This site on a bacterial anti-sigma factor antagonist poses a problem of mixed chemistry. Acidic side chains, histidines and an exposed phenylalanine lie on loops, beside helices bearing both charged and aliphatic groups. A binder has to cover the nonpolar surface without leaving buried polar groups unpaired.

Target sequence: MQLDIKNENGTSVAYISGEIDHHNAADLRSQLDRYIISSRPSQLVIDLEGITFMDSSGIGLIMGRSKLMKTCGGRLSVHSPQPYIRRVLKLSGIERIVSIT

Starting antibody Fv: VH: EVQLLESGGGLVQPGGSLRLSCAASGFTVSTSWMSWVRQAPGKGLEWVSSIRGSRGFIYYADSVKGRFTISRDNSKNTLYLQMNSLRAEDTAVYYCARMNKGGSDDDPNSDVWGQGTTVTVSS VL: QAVLTQPASLSASPGASASLTCTLRSGLNVDLYQIYWYQQKPGSPPQYLLRYFSDLRKQQGSGVPSRFSGSKDASANAGILLISGLQSEDEADYYCMIFDDDSTVFGGGTKLTVL

Computed backbone of the complex, before any changes:
């Protein structure tokens, strides 16, 4: 699992690649939380194009970071999930809370 | 080979303290997902605490928060559980385990349990 | 409400199959969880059998016979451990487990009797 964050004019994009599962979710949460608190972006995009697997820990990660972004005055969205990952996101119902494109 | 050996169990009065140790061989504790799991006499398995990965993220079951502290000593390749304010319901066999984390290429042998150490809390 | 529910006991004949269930509470979706299975015999620590998320994401424990397999029943919100060709040594307690956020949760266990 690899994370790279780019920032442009108040919009940050977190590019995540590999797998998000219970093994690596806590470290990924920690890195995202540190970034959000220190940089306070107005928008944070979680780019999932490089993600090949996701379980409930990935759902919890996205939900928790969405709430943290709102607390900091910003918004979180999800971009570019592969078809399998889009199905996982749909199964969770997260689409009702977080924009997915 | 890969082994875990618990020690430090014993008889203690309510309110007392014990420190459990788990000596590991054949792998590195400081980069593993290590857990304490207990089993009361005649009962099922209950997760107690975990320390995971090189970052050392720590988690506790609600039943032990504030009373138990998990730690590790990398120079001794040893996991610890400091148990304070012990209660009768803490009576159990305490297992040390390296957990299979569910990663795509985790070794099928990565889940390893010790033989357990018995803690008895009675007045 | 318990997070994971297992029947307390199950009996099956030698050579038959046993289907052990692990039901997640309402509010959790079994399709989003890796279901771990452990075997425990009297006086011994638990032993890892297998984990199952999907047919493309699963793992058999080392030395665990292929007659042990995992699956899911989405309509029942349950993980399934199937043991085929039952042998007398399969008589044991069986636990399911999941990682749920930052905690680890075991089911109550099923005592399998082979008779």

All structures and effects were computed, and none came from experiment. Residues are numbered sequentially along each chain, and each candidate was compared with the template, the best design up to that point.

## Candidate 1

Heavy Phe57 to Arg and light Phe53 to Pro removed rings that lay against target Ala26 and Asp27, and target Phe53 and Asp55, respectively. The modelled interaction became much weaker. No reliable pose emerged, though proline may have cost packing and distorted CDR-L2.

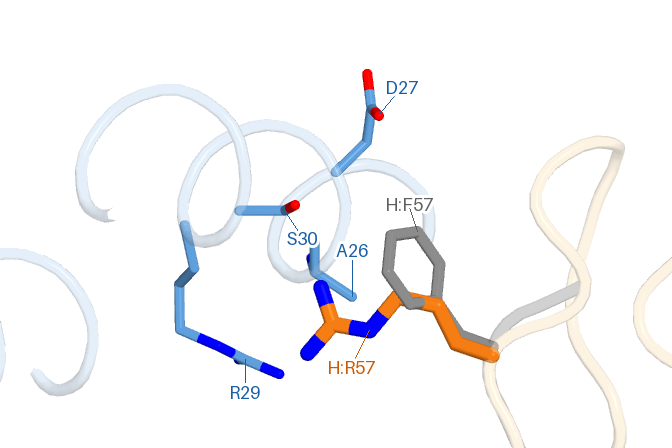
Heavy Phe57 (gray) to Arg (orange), overlaid on the template pose, with target Ala26, Asp27, Arg29 and Ser30 (blue). Only one of the repeated predictions is pictured each time, with dashes for its possible hydrogen bonds; only those that persist from model to model count as bonds in the text.

## Candidate 2

Light Phe53 to Tyr and light Phe99 to Tyr added hydroxyls to the CDR-L2 ring and to a CDR-L3 ring touching target His22. Together they weakened the modelled interaction. The pose was uncertain; either hydroxyl might have been costly to bury.

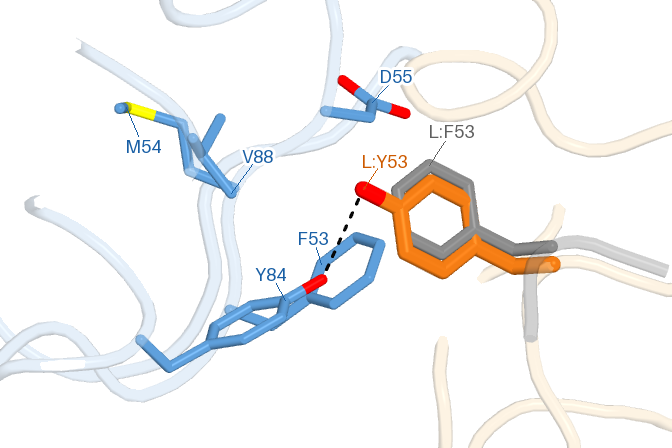
Light Phe53 to Tyr, with target Phe53, Asp55, Tyr84 and Val88.

## Candidate 3

Heavy Phe57 to Tyr changed the CDR-H2 ring on target Ala26 and Asp27, and light Phe53 to Leu the ring on target Phe53. A far weaker modelled interaction followed, without a dependable pose. Leucine may be a poor substitute for a flat aromatic face.

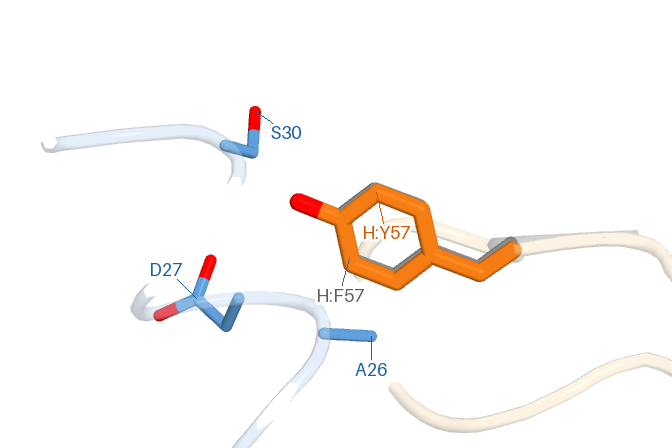
Heavy Phe57 to Tyr, overlaid on the template pose, with target Ala26, Asp27 and Ser30.

## Candidate 4

Light Tyr33 to Phe, at a CDR-L1 contact with target Ser56, accompanied light Phe53 to Leu. Again the modelled interaction was much weaker and the pose unresolved. Every candidate so far had replaced light Phe53, which implicated that ring without isolating it.

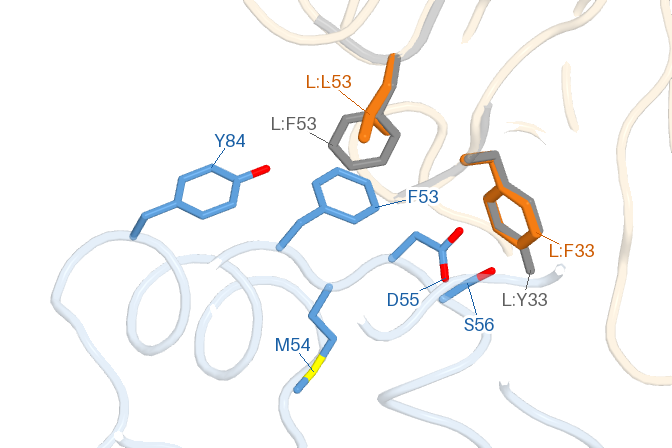
Light Phe53 to Leu and Tyr33 to Phe, overlaid on the template pose, with target Phe53, Asp55 and Ser56.

## Candidate 5

Heavy Phe57 to Asp removed the ring on target Ala26 and Asp27, while heavy Lys101 to Thr shortened a CDR-H3 residue that packed and hydrogen-bonded with target His23. The modelled interaction grew stronger, and this became the template.

Threonine kept the lysine's contacts, aspartate only grazed target Ala26, and light Gln34 gained a hydrogen bond to target Asp55. The compact threonine may have done the same job with less flexibility to lose.

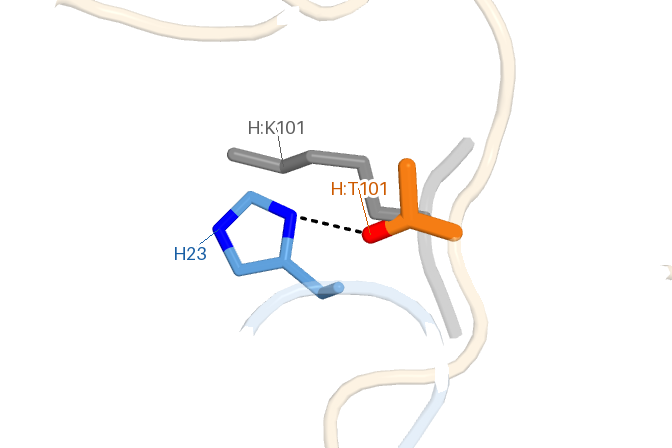
Heavy Lys101 to Thr, with target His23.

## Candidate 6

Light Gln34 to Val removed that new partner of target Asp55, and light Phe53 to Arg replaced the ring beside it. The modelled interaction weakened sharply. No trustworthy pose was available, but polar and aromatic contacts with this loop were plausibly lost together.

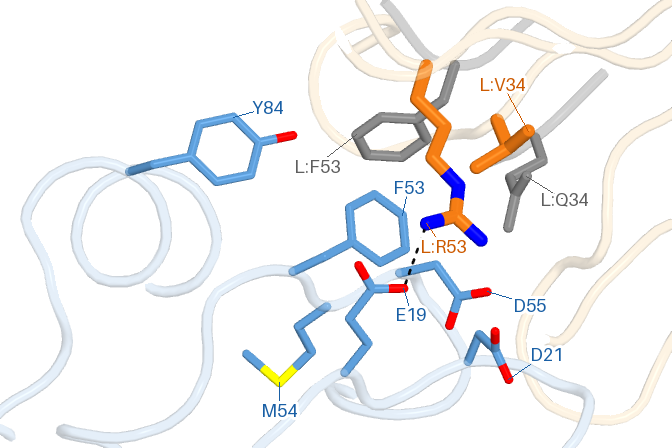
Light Phe53 to Arg and Gln34 to Val, with target Glu19, Asp21, Phe53 and Asp55.

## Candidate 7

Heavy Trp33 to His shrank a CDR-H1 ring on target His22, and light Asp31 to Gly removed an acid at the edge of target Leu91. The pair strengthened the modelled interaction and was carried forward. Contacts at both positions were unchanged and did not explain the gain.

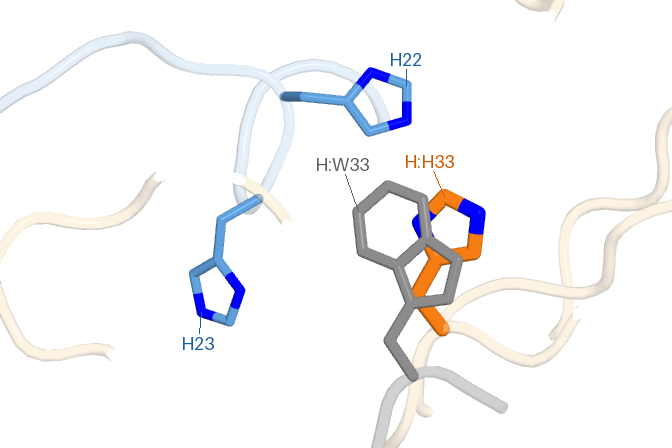
Heavy Trp33 to His, with target His22 and His23.

## Candidate 8

Heavy Arg55 to Tyr came with heavy Asp57 to Tyr. The arginine had a salt bridge to target Asp27 and hydrogen bonds to target Ser30 and the Ala26 backbone; the aspartate made little contact. The modelled interaction came out weaker.

Heavy Tyr57 packed along the helix and hydrogen-bonded to target Ser30, but heavy Tyr55 hardly reached the target. The added packing apparently could not repay the lost charge pair.

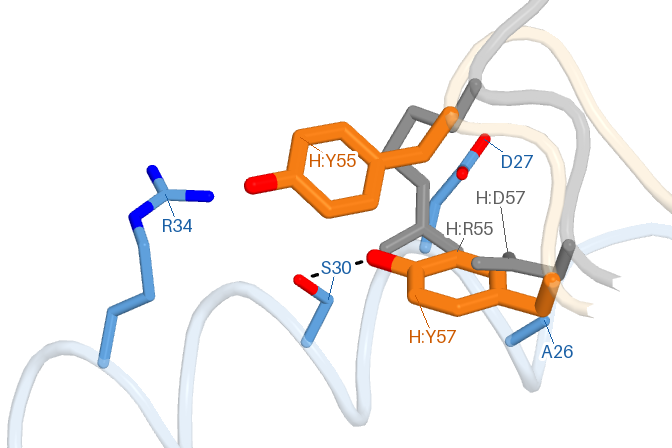
Heavy Arg55 to Tyr and Asp57 to Tyr, with target Ala26, Asp27, Ser30 and Arg34.

## Candidate 9

Heavy Arg52 to Ile replaced a hydrogen-bond partner of target His22. Light Arg57 to Phe replaced a residue that bridged target Glu19 and Asp21 and lay on target Phe53. The modelled interaction was far weaker.

Isoleucine made only glancing contact, and phenylalanine packed on target Glu19 and Phe53. The missing salt bridges probably outweighed new CDR-L2 contacts with target Tyr84 and Val88.

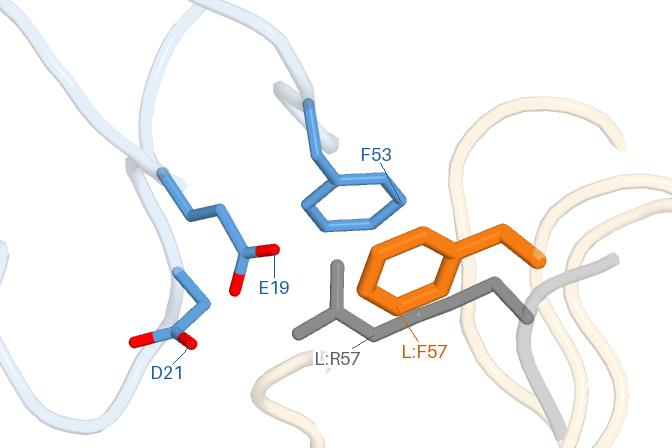
Light Arg57 to Phe, with target Glu19, Asp21 and Phe53.

## Candidate 10

Heavy Arg52 to Thr again changed the partner of target His22, while light Gln34 to Arg changed a contact with target Phe53 and Asp55. This weakened the modelled interaction.

The new arginine paired with target Glu19 and Asp21, but threonine made no lasting contact, and hydrogen bonds to target His22, Asp55 and Glu19 were lost. Extra salt bridges seemingly did not compensate.

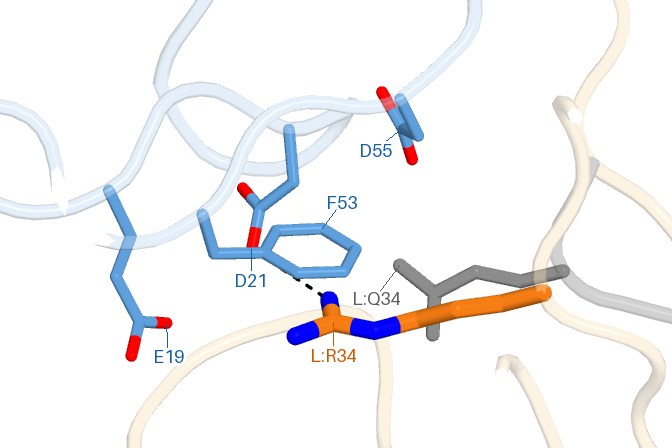
Light Gln34 to Arg, with target Glu19, Asp21, Phe53 and Asp55.

## Candidate 11

Heavy Gly103 to Pro altered a residue skimming target Asp21 and His23. Light Leu32 to Ile reshaped one nestled against target Ser56, Val88, Leu91 and Ser92. A stronger modelled interaction made this the template.

Isoleucine kept the same partners, proline packed on target Asp21 and Phe53, and heavy Thr101 and Ser104 gained backbone hydrogen bonds. A stiffer CDR-H3 or a better aliphatic fit could have been responsible.

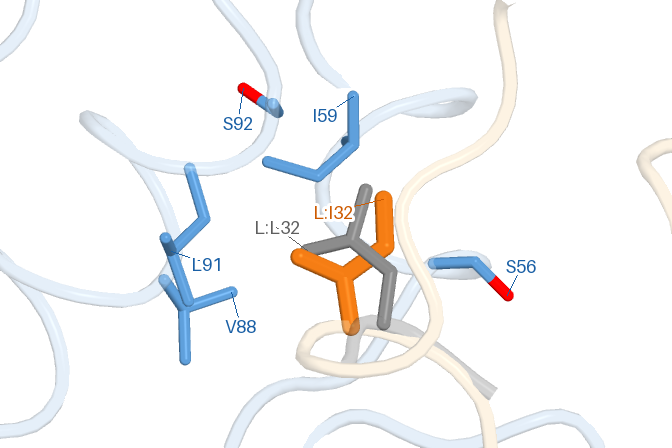
Light Leu32 to Ile, with target Ser56, Val88, Leu91 and Ser92.

## Candidate 12

Heavy Gly102 to Asn added a side chain near target Asp21, and light Arg57 to Met replaced the partner of target Glu19, Thr52 and Phe53. The modelled interaction weakened greatly, leaving no credible pose. Methionine's inability to pair with an acid was one likely cause.

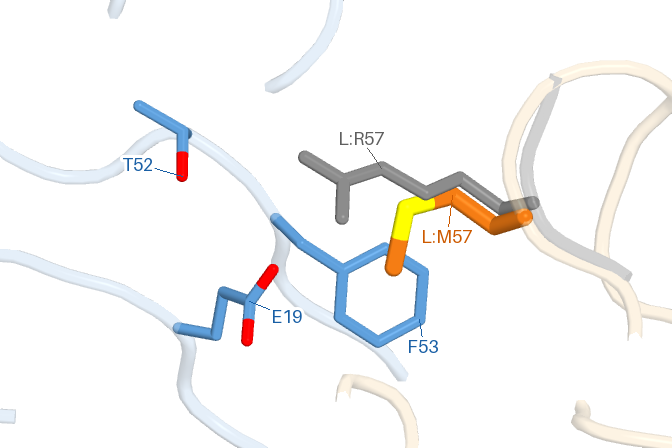
Light Arg57 to Met, overlaid on the template pose, with target Glu19, Thr52 and Phe53.

## Candidate 13

Heavy Asp105 to Tyr, at a contact with target His23, joined light Arg57 to Thr, at the salt bridge to target Glu19. The result was a much weaker modelled interaction. The pose was indeterminate, but loss of the arginine was again suspect.

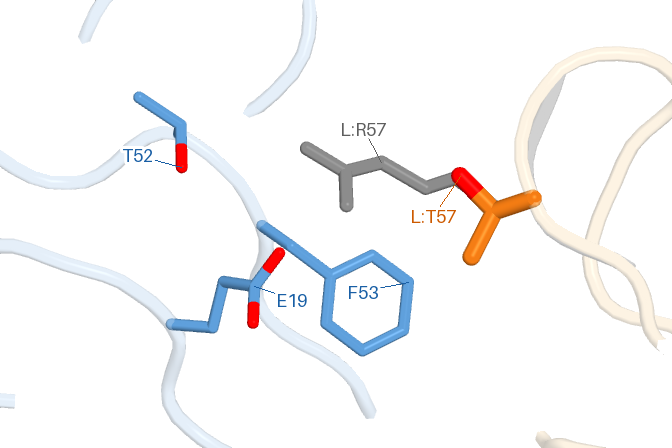
Light Arg57 to Thr, overlaid on the template pose, with target Glu19, Thr52 and Phe53.

## Candidate 14

Heavy Arg52 to His and heavy Ser104 to Tyr replaced residues hydrogen-bonded to target His22, and to target Asp21 and Asn24, respectively. The modelled interaction got weaker.

Histidine still packed on target His22 and tyrosine brushed target Phe53, but those bonds disappeared. Neighbouring CDR-H3 contacts also went, suggesting that the bulky ring had displaced the loop.

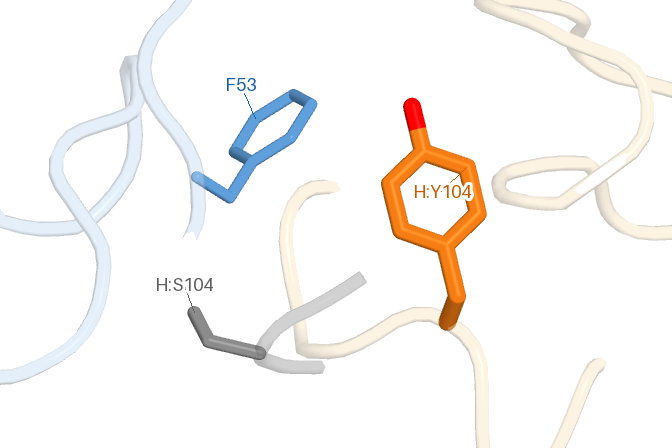
Heavy Ser104 to Tyr, with the template overlaid on the new pose beside target Phe53.

## Candidate 15

Heavy Asp57 to Phe and heavy Pro103 to Gly restored starting residues. The aspartate had scarcely met target Ala26, whereas the proline rested on target Asp21 and Phe53. The modelled interaction strengthened, and both mutations entered the template.

Phenylalanine covered target Ala26, Asp27 and Ser30. Glycine gave up the proline's packing, but heavy Ser104 regained a hydrogen bond to target Glu19, and light Arg57 its salt bridge to target Asp21. Helix coverage and better acid pairing may both have helped.

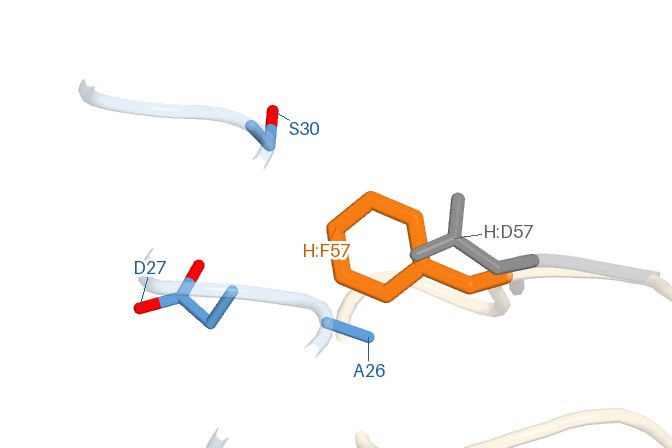
Heavy Asp57 to Phe, with target Ala26, Asp27 and Ser30.

## Candidate 16

Heavy Arg52 to Ile, at target His22, was paired with light Ile32 to Leu, on the patch around target Val88. The modelled interaction lost strength.

Leucine retained the same contacts, but heavy Ile52 only skimmed the target histidines, and heavy Thr101 lost its hydrogen bonds to target His23. The heavy-chain mutation was therefore the likelier cause.

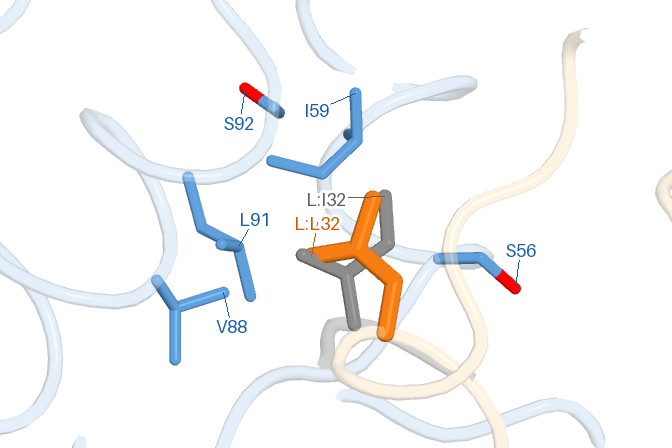
Light Ile32 to Leu, with target Ser56, Val88, Leu91 and Ser92.

## Candidate 17

Light Gln34 to Tyr and light Arg57 to Trp replaced the polar partners of target Asp55, Glu19 and Asp21. The modelled interaction became far weaker. Both rings packed on target Phe53, and tryptophan reached target Tyr84, but packing apparently could not replace the bonds to those acids.

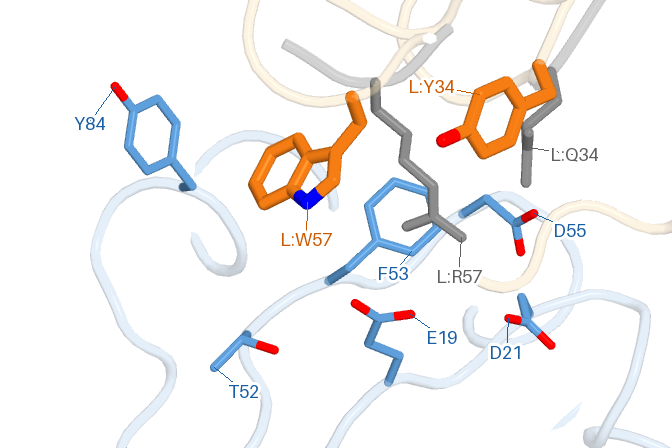
Light Arg57 to Trp and Gln34 to Tyr, with target Glu19, Asp21, Phe53, Asp55 and Tyr84.

## The resulting design

Candidate 15 was the best overall, with a modelled interaction far stronger than the start's. It carried heavy Trp33 to His, heavy Lys101 to Thr, light Asp31 to Gly and light Leu32 to Ile.

Final sequence: VH: EVQLLESGGGLVQPGGSLRLSCAASGFTVSTSHMSWVRQAPGKGLEWVSSIRGSRGFIYYADSVKGRFTISRDNSKNTLYLQMNSLRAEDTAVYYCARMNTGGSDDDPNSDVWGQGTTVTVSS VL: QAVLTQPASLSASPGASASLTCTLRSGLNVGIYQIYWYQQKPGSPPQYLLRYFSDLRKQQGSGVPSRFSGSKDASANAGILLISGLQSEDEADYYCMIFDDDSTVFGGGTKLTVL

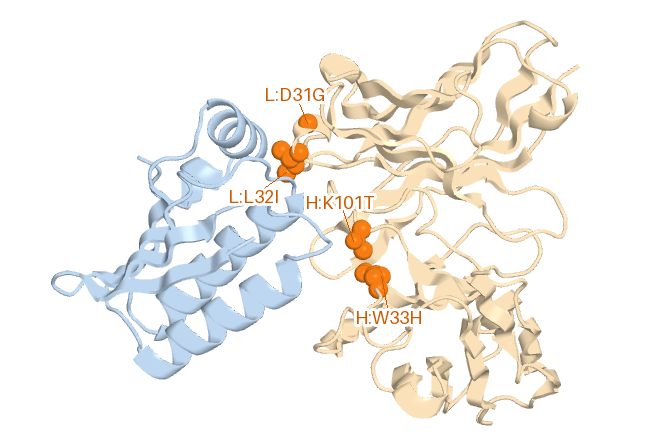
The final complex, with the target pale blue, the binder pale orange and side chains differing from the start as orange spheres.

The predictions favored a polar partner for each acid at the site: light Arg57 for target Glu19 and Asp21, heavy Arg55 for target Asp27, and light Gln34 for target Asp55. Conversely, light Asp101 and Asp102, never varied, paired with target Arg29. Along the target's histidine-bearing loop, the preferred residues were hydrogen bonders: the long heavy Arg52 and the small heavy Thr101 and Ser104.

For packing, the predictions favored phenylalanine at light 53 against target Phe53, and a branched aliphatic residue at light 32 against target Val88 and Leu91. Heavy Phe57 suited the helix at target Ala26, though aspartate was tolerated there. Because mutations came in pairs, these individual preferences remain inferences. The clearest things to avoid were replacing light Phe53, light Arg57 or heavy Arg52, and trading a salt bridge or hydrogen bond for aromatic bulk.